A nanobody against UDP-N-acetylmuramoylalanine--D-glutamate ligase

The surface covered by this nanobody comprises one face of a helix, an exposed strand and the loops nearby, where acidic side chains lie among aromatic and aliphatic ones. It belongs to UDP-N-acetylmuramoylalanine--D-glutamate ligase from Alicyclobacillus, and the sequence used may represent only one domain. Every structure and outcome here is a prediction, and none rests on binding measurements.

Target sequence: MYGGFILLEVCDANPAATSELYGLENEYPGLSVMENSCMSECELCAARPYVFLNGELLAASPVEDLMLLIRSRLNQLFADDTETSM

Starting nanobody sequence: QVQLVESGGGSVQAGGSLRLSCAASGNFSSLKIMGWFRQAPGKEREGVAALRLKHEVPYYADSVKGRFTVSLDNAKNTVYLQMNSLKPEDTALYYCAATTLSYGGGRFDDAYYDYWGQGTQVTVSA

Residues are numbered sequentially along each chain, without an antibody numbering scheme. The target's helix presents S19, Y22, E25 and N26, and its strand runs from S32 to E35, with F5, L7 and D12 close by. The nanobody approaches with K32 of CDR1, residues 52 to 59 of CDR2 and residues 102 to 107 of CDR3. Each variant is made from the running best, initially the starting design, and compared with it. All substitutions are in the nanobody.

1. R52Y replaces a CDR2 arginine that lies against target Y22, forms a salt bridge with E25 and hydrogen-bonds to the backbone of V33. The variant ranks worse than the starting design. It cannot be placed reliably on the target, so its contacts are unknown. Tyrosine may give up the arginine's polar links without supplying enough in return.

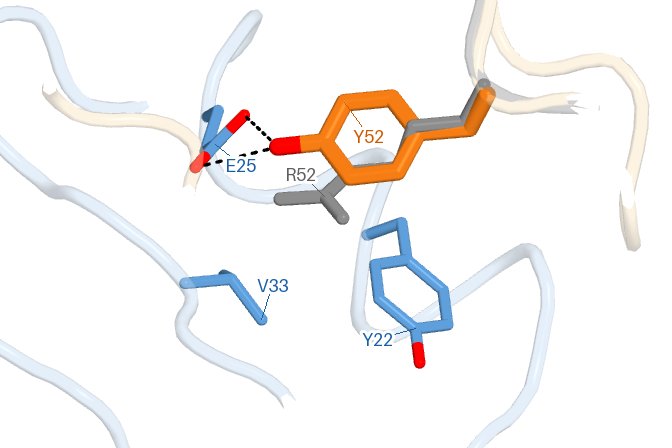
R52Y beside target Y22, E25 and V33, with the old side chain in gray, the new one in orange and target residues in blue. Each close-up shows one of several predicted models, with close polar atoms joined by dashes; some don't hold up in repeat predictions, and the text doesn't count them.

2. S102F alters a CDR3 serine that touches target E35 and hydrogen-bonds to its backbone. This variant scores below the starting design. The phenylalanine reaches target Y22, V33 and E35 and pairs with E35 backbone to backbone, but nanobody R52 loses its links to E25 and V33 and turns to E35. The ring probably crowds the arginine, at a cost that the added packing does not repay.

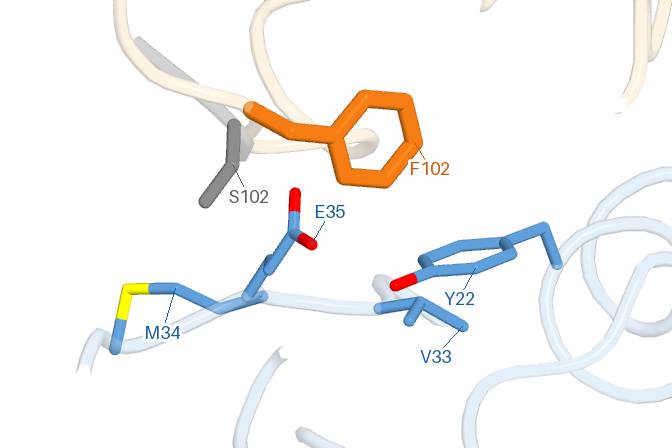
S102F with target Y22, V33, M34 and E35.

3. R107T removes the CDR3 arginine that forms a salt bridge with target E25. The substitution is predicted to be severely damaging, and no dependable binding arrangement emerges. Threonine is short and neutral, and presumably cannot replace either the reach or the charge of arginine.

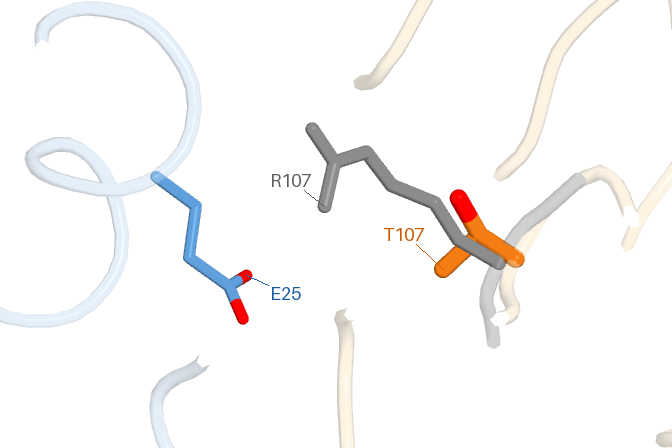
R107T and target E25.

4. G104R adds a side chain to the CDR3 glycine whose backbone hydrogen-bonds to that of target V33. The variant ranks far worse, and its position on the target is uncertain. Backbone pairing brings two chains close together, so a long side chain may not fit, even a basic one near an acidic surface.

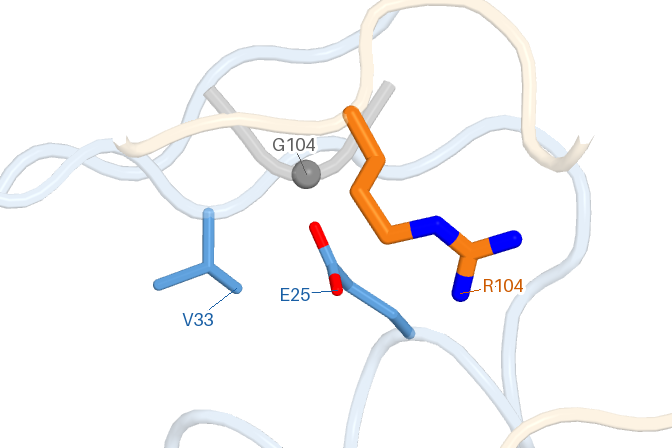
G104R near target E25 and V33.

5. R52W puts tryptophan in place of the arginine that contacts target Y22, E25 and V33. It scores above the starting design and becomes the running best. The indole rests against Y22 and V33 and hydrogen-bonds to E25, although nanobody Y59 loses its hydrogen bonds to Y22 and E25. Positive charge is evidently dispensable here. Since tyrosine ranks worse, the gain probably depends on the indole's broader face and the placement of its NH group, and not on aromatic character alone.

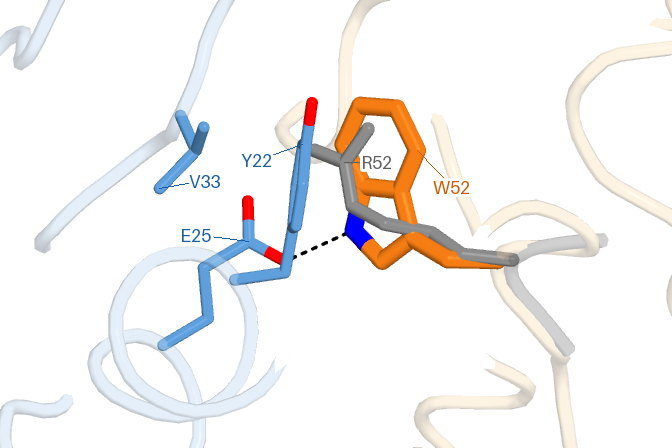
R52W among target Y22, E25 and V33.

6. R107E reverses the charge of an arginine that, in the running best, lies along target E25 and forms a salt bridge with it. The result scores far below the running best, with no trustworthy model of the complex. Repulsion between the glutamates is plausible, but neutral threonine is also very damaging, so loss of the salt bridge is the simpler shared explanation.

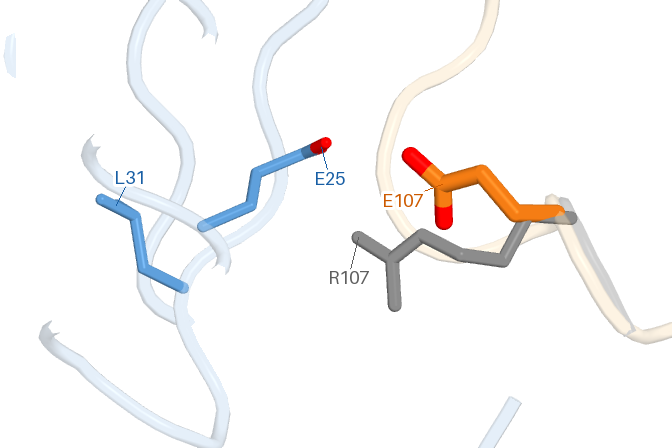
R107E, laid onto the earlier design's pose, with target E25 and L31.

7. S102G removes the side chain of a serine that now touches target E35 and hydrogen-bonds to it through both side chain and backbone. The substitution is predicted to be advantageous, and R52W/S102G becomes the running best. The backbone bond survives and nanobody W52 gains contact with E35. Nanobody K32 forms salt bridges with target D12 and E35, while K54 loses its bridge to E35. Taken with the phenylalanine result, this suggests that position 102 serves best by supplying a backbone bond and leaving room for its neighbors.

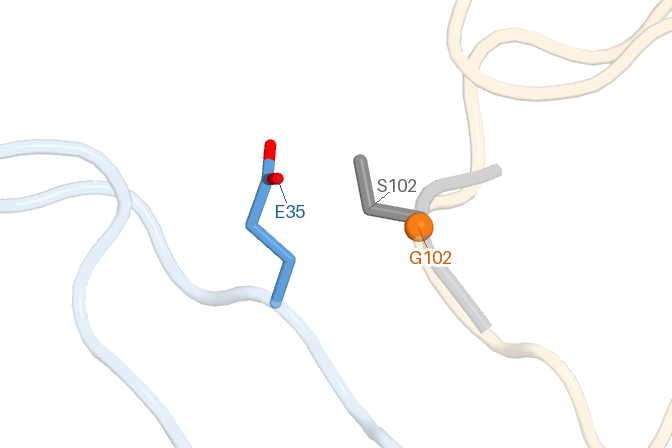
S102G beside target E35.

8. G104M places methionine at the glycine that pairs with the backbone of target V33. The variant ranks far worse than the running best. The backbone bond persists and the methionine touches target E25, but nanobody W52 loses its hydrogen bond to that glutamate and R107 no longer lies closely against it. A long side chain at 104 seems to intrude on the contacts around E25, which could also explain the arginine result.

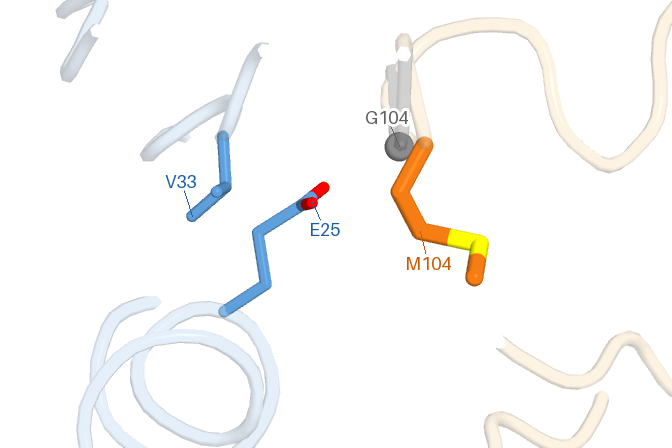
G104M with target E25 and V33.

9. V57I lengthens a CDR2 valine that rests on S19 and Y22 of the target helix. The change is predicted to be tolerated, ranking about level with the running best, and is not carried forward. Isoleucine touches the same residues, while nanobody R107 loses some close contact with E25. The extra methylene group apparently finds nothing useful to fill.

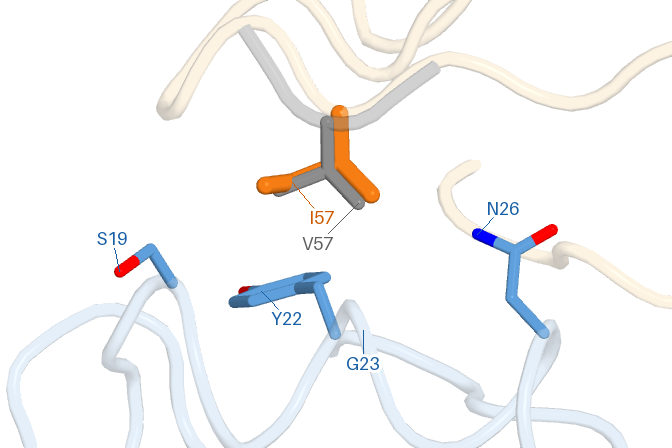
V57I against target S19, Y22, G23 and N26.

10. G105A adds a methyl group to a CDR3 glycine that only grazes target E25 and S32. This variant scores below the running best. Alanine reaches target F5 and its backbone hydrogen-bonds to S32, but nanobody Y103 loses its packing against S32, as does R107 against E25. Even this small addition may shift the loop unfavorably.

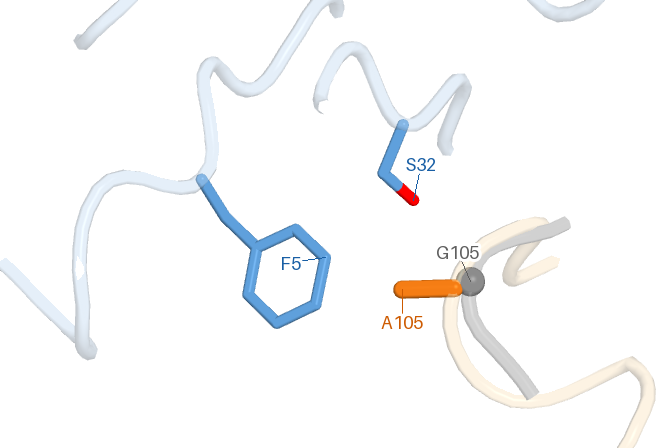
G105A near target F5 and S32.

11. G105S introduces a small polar side chain at the same glycine, on the fringe of target E25 and S32. It is predicted to be strongly damaging. Serine hydrogen-bonds to S32 through both backbone and side chain, yet nanobody Y103 again loses its packing there. The new bonds may come at the expense of a loop shape that glycine permits.

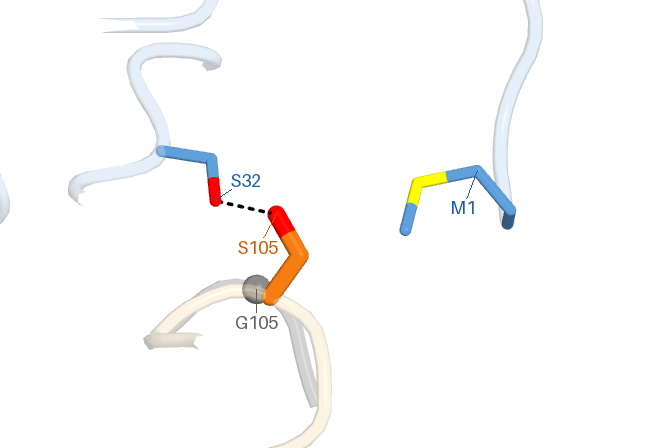
G105S with target M1 and S32.

12. H55T exchanges a CDR2 histidine that hydrogen-bonds to the backbone of target A17 and contacts T18, S19 and Y22. The variant ranks better, making R52W/S102G/H55T the running best. Threonine gives up the hydrogen bond but keeps the other contacts, and nanobody K54 now lies against target D12 and A17. The smaller side chain probably lets this part of CDR2 settle closer to the target.

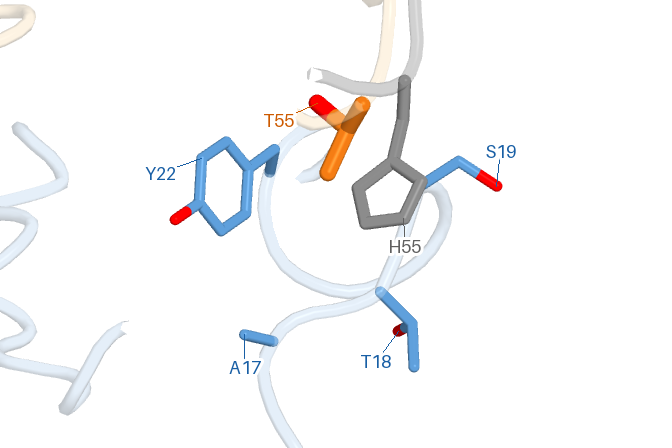
H55T beside target A17, T18, S19 and Y22.

13. G105L puts a branched hydrophobic side chain on the glycine that lightly brushes target E25 and S32. The variant falls far below the running best. Leucine meets target F5 and forms a backbone hydrogen bond to S32, while nanobody Y103 loses its packing against both L7 and S32. Hydrophobic contact with F5 appears to be poor compensation for disturbing the tyrosine.

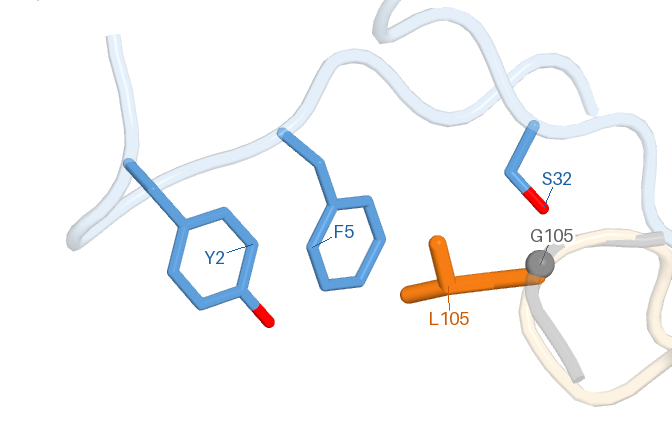
G105L with target Y2, F5 and S32.

14. G105D brings a negative charge to this glycine, which has only marginal contact with target E25 and S32. It ranks far worse, and the prediction gives no reliable placement. Repulsion from E25 could contribute, although the neutral substitutions suggest that losing glycine is costly in itself.

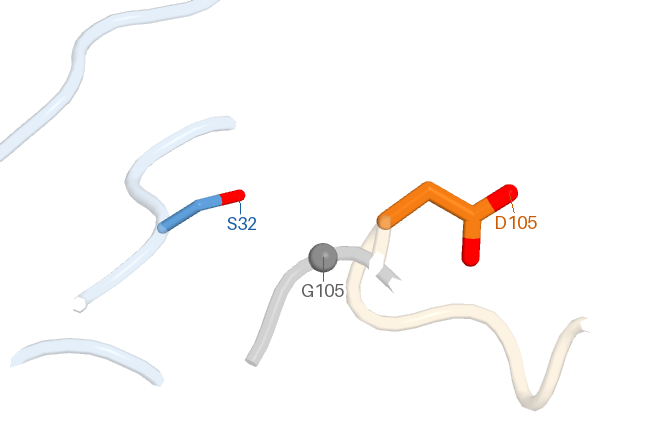
G105D, laid onto the earlier design's pose, near target S32.

15. Y103G removes the CDR3 ring that lies across target L7, S32 and M34. The substitution is predicted to be damaging. Glycine makes only faint contact with S32, V33 and M34. New hydrogen bonds from nanobody K32 to target S37 and from the G105 backbone to S32 apparently cannot make up for the lost nonpolar packing.

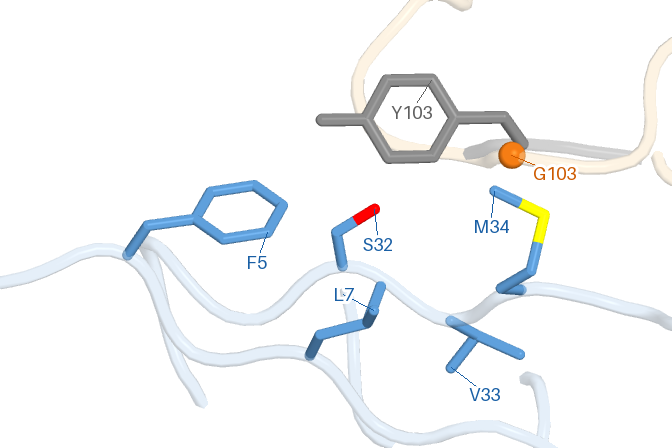
Y103G with target F5, L7, S32, V33 and M34.

16. G105Q sets a long, neutral polar side chain on the glycine bordering target E25 and S32. The variant scores below the running best. Glutamine contacts target F5 and S32 and makes a backbone hydrogen bond to S32, while nanobody Y103 loses its packing against L7 and S32. Every reliably placed substitution at 105 disturbs Y103, suggesting that glycine helps seat that ring. The contacts do not explain why glutamine and alanine cost less than serine and leucine.

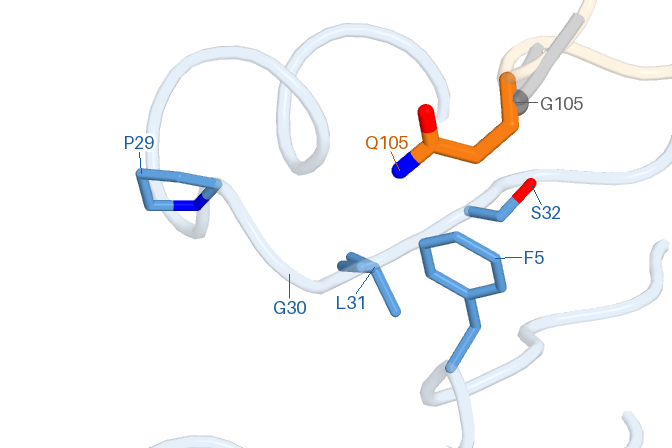
G105Q among target F5, P29, G30, L31 and S32.

The best design overall is R52W/H55T/S102G. It ranks far better than the starting design, and its interface is predicted with confidence.

Final nanobody sequence: QVQLVESGGGSVQAGGSLRLSCAASGNFSSLKIMGWFRQAPGKEREGVAALWLKTEVPYYADSVKGRFTVSLDNAKNTVYLQMNSLKPEDTALYYCAATTLGYGGGRFDDAYYDYWGQGTQVTVSA

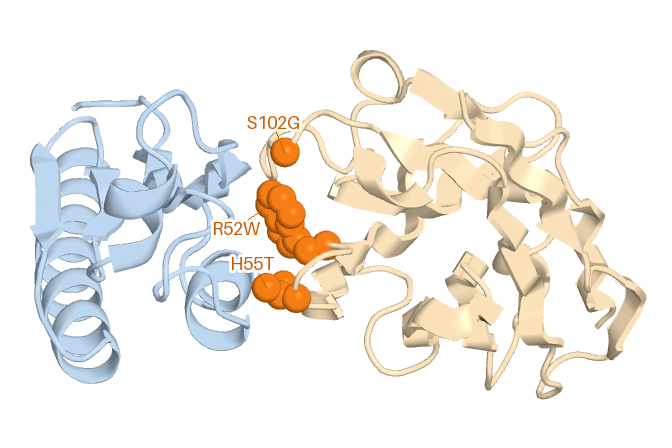
The whole final complex, with the target in pale blue, the nanobody in pale orange and the side chains that differ from the start as orange spheres.

Against this target, the predictions favor a binder that spans helix and strand while engaging the acidic residues. At nanobody position 52 they favor tryptophan, which covers target Y22, V33 and E35 and hydrogen-bonds to E25. Arginine at 107 supplies a salt bridge to E25, and tyrosine at 103 covers L7, S32 and M34. Along the helix, compact side chains are preferred: threonine at 55, and valine or isoleucine at 57. Nanobody K32 and K54 near target D12, and P58 and Y59 near N26, complete the modelled interface, though none is tested by substitution.

In CDR3 the predictions favor glycine at 102 and 104, where the backbone pairs with target E35 and V33, and at 105, beside the tyrosine. They disfavor bulk at 102 or 104, every side chain tried at 105, tyrosine at 52, and loss of the ring at 103 or the charge at 107. A new contact is of doubtful value here when it displaces those already made with target E25 or the strand.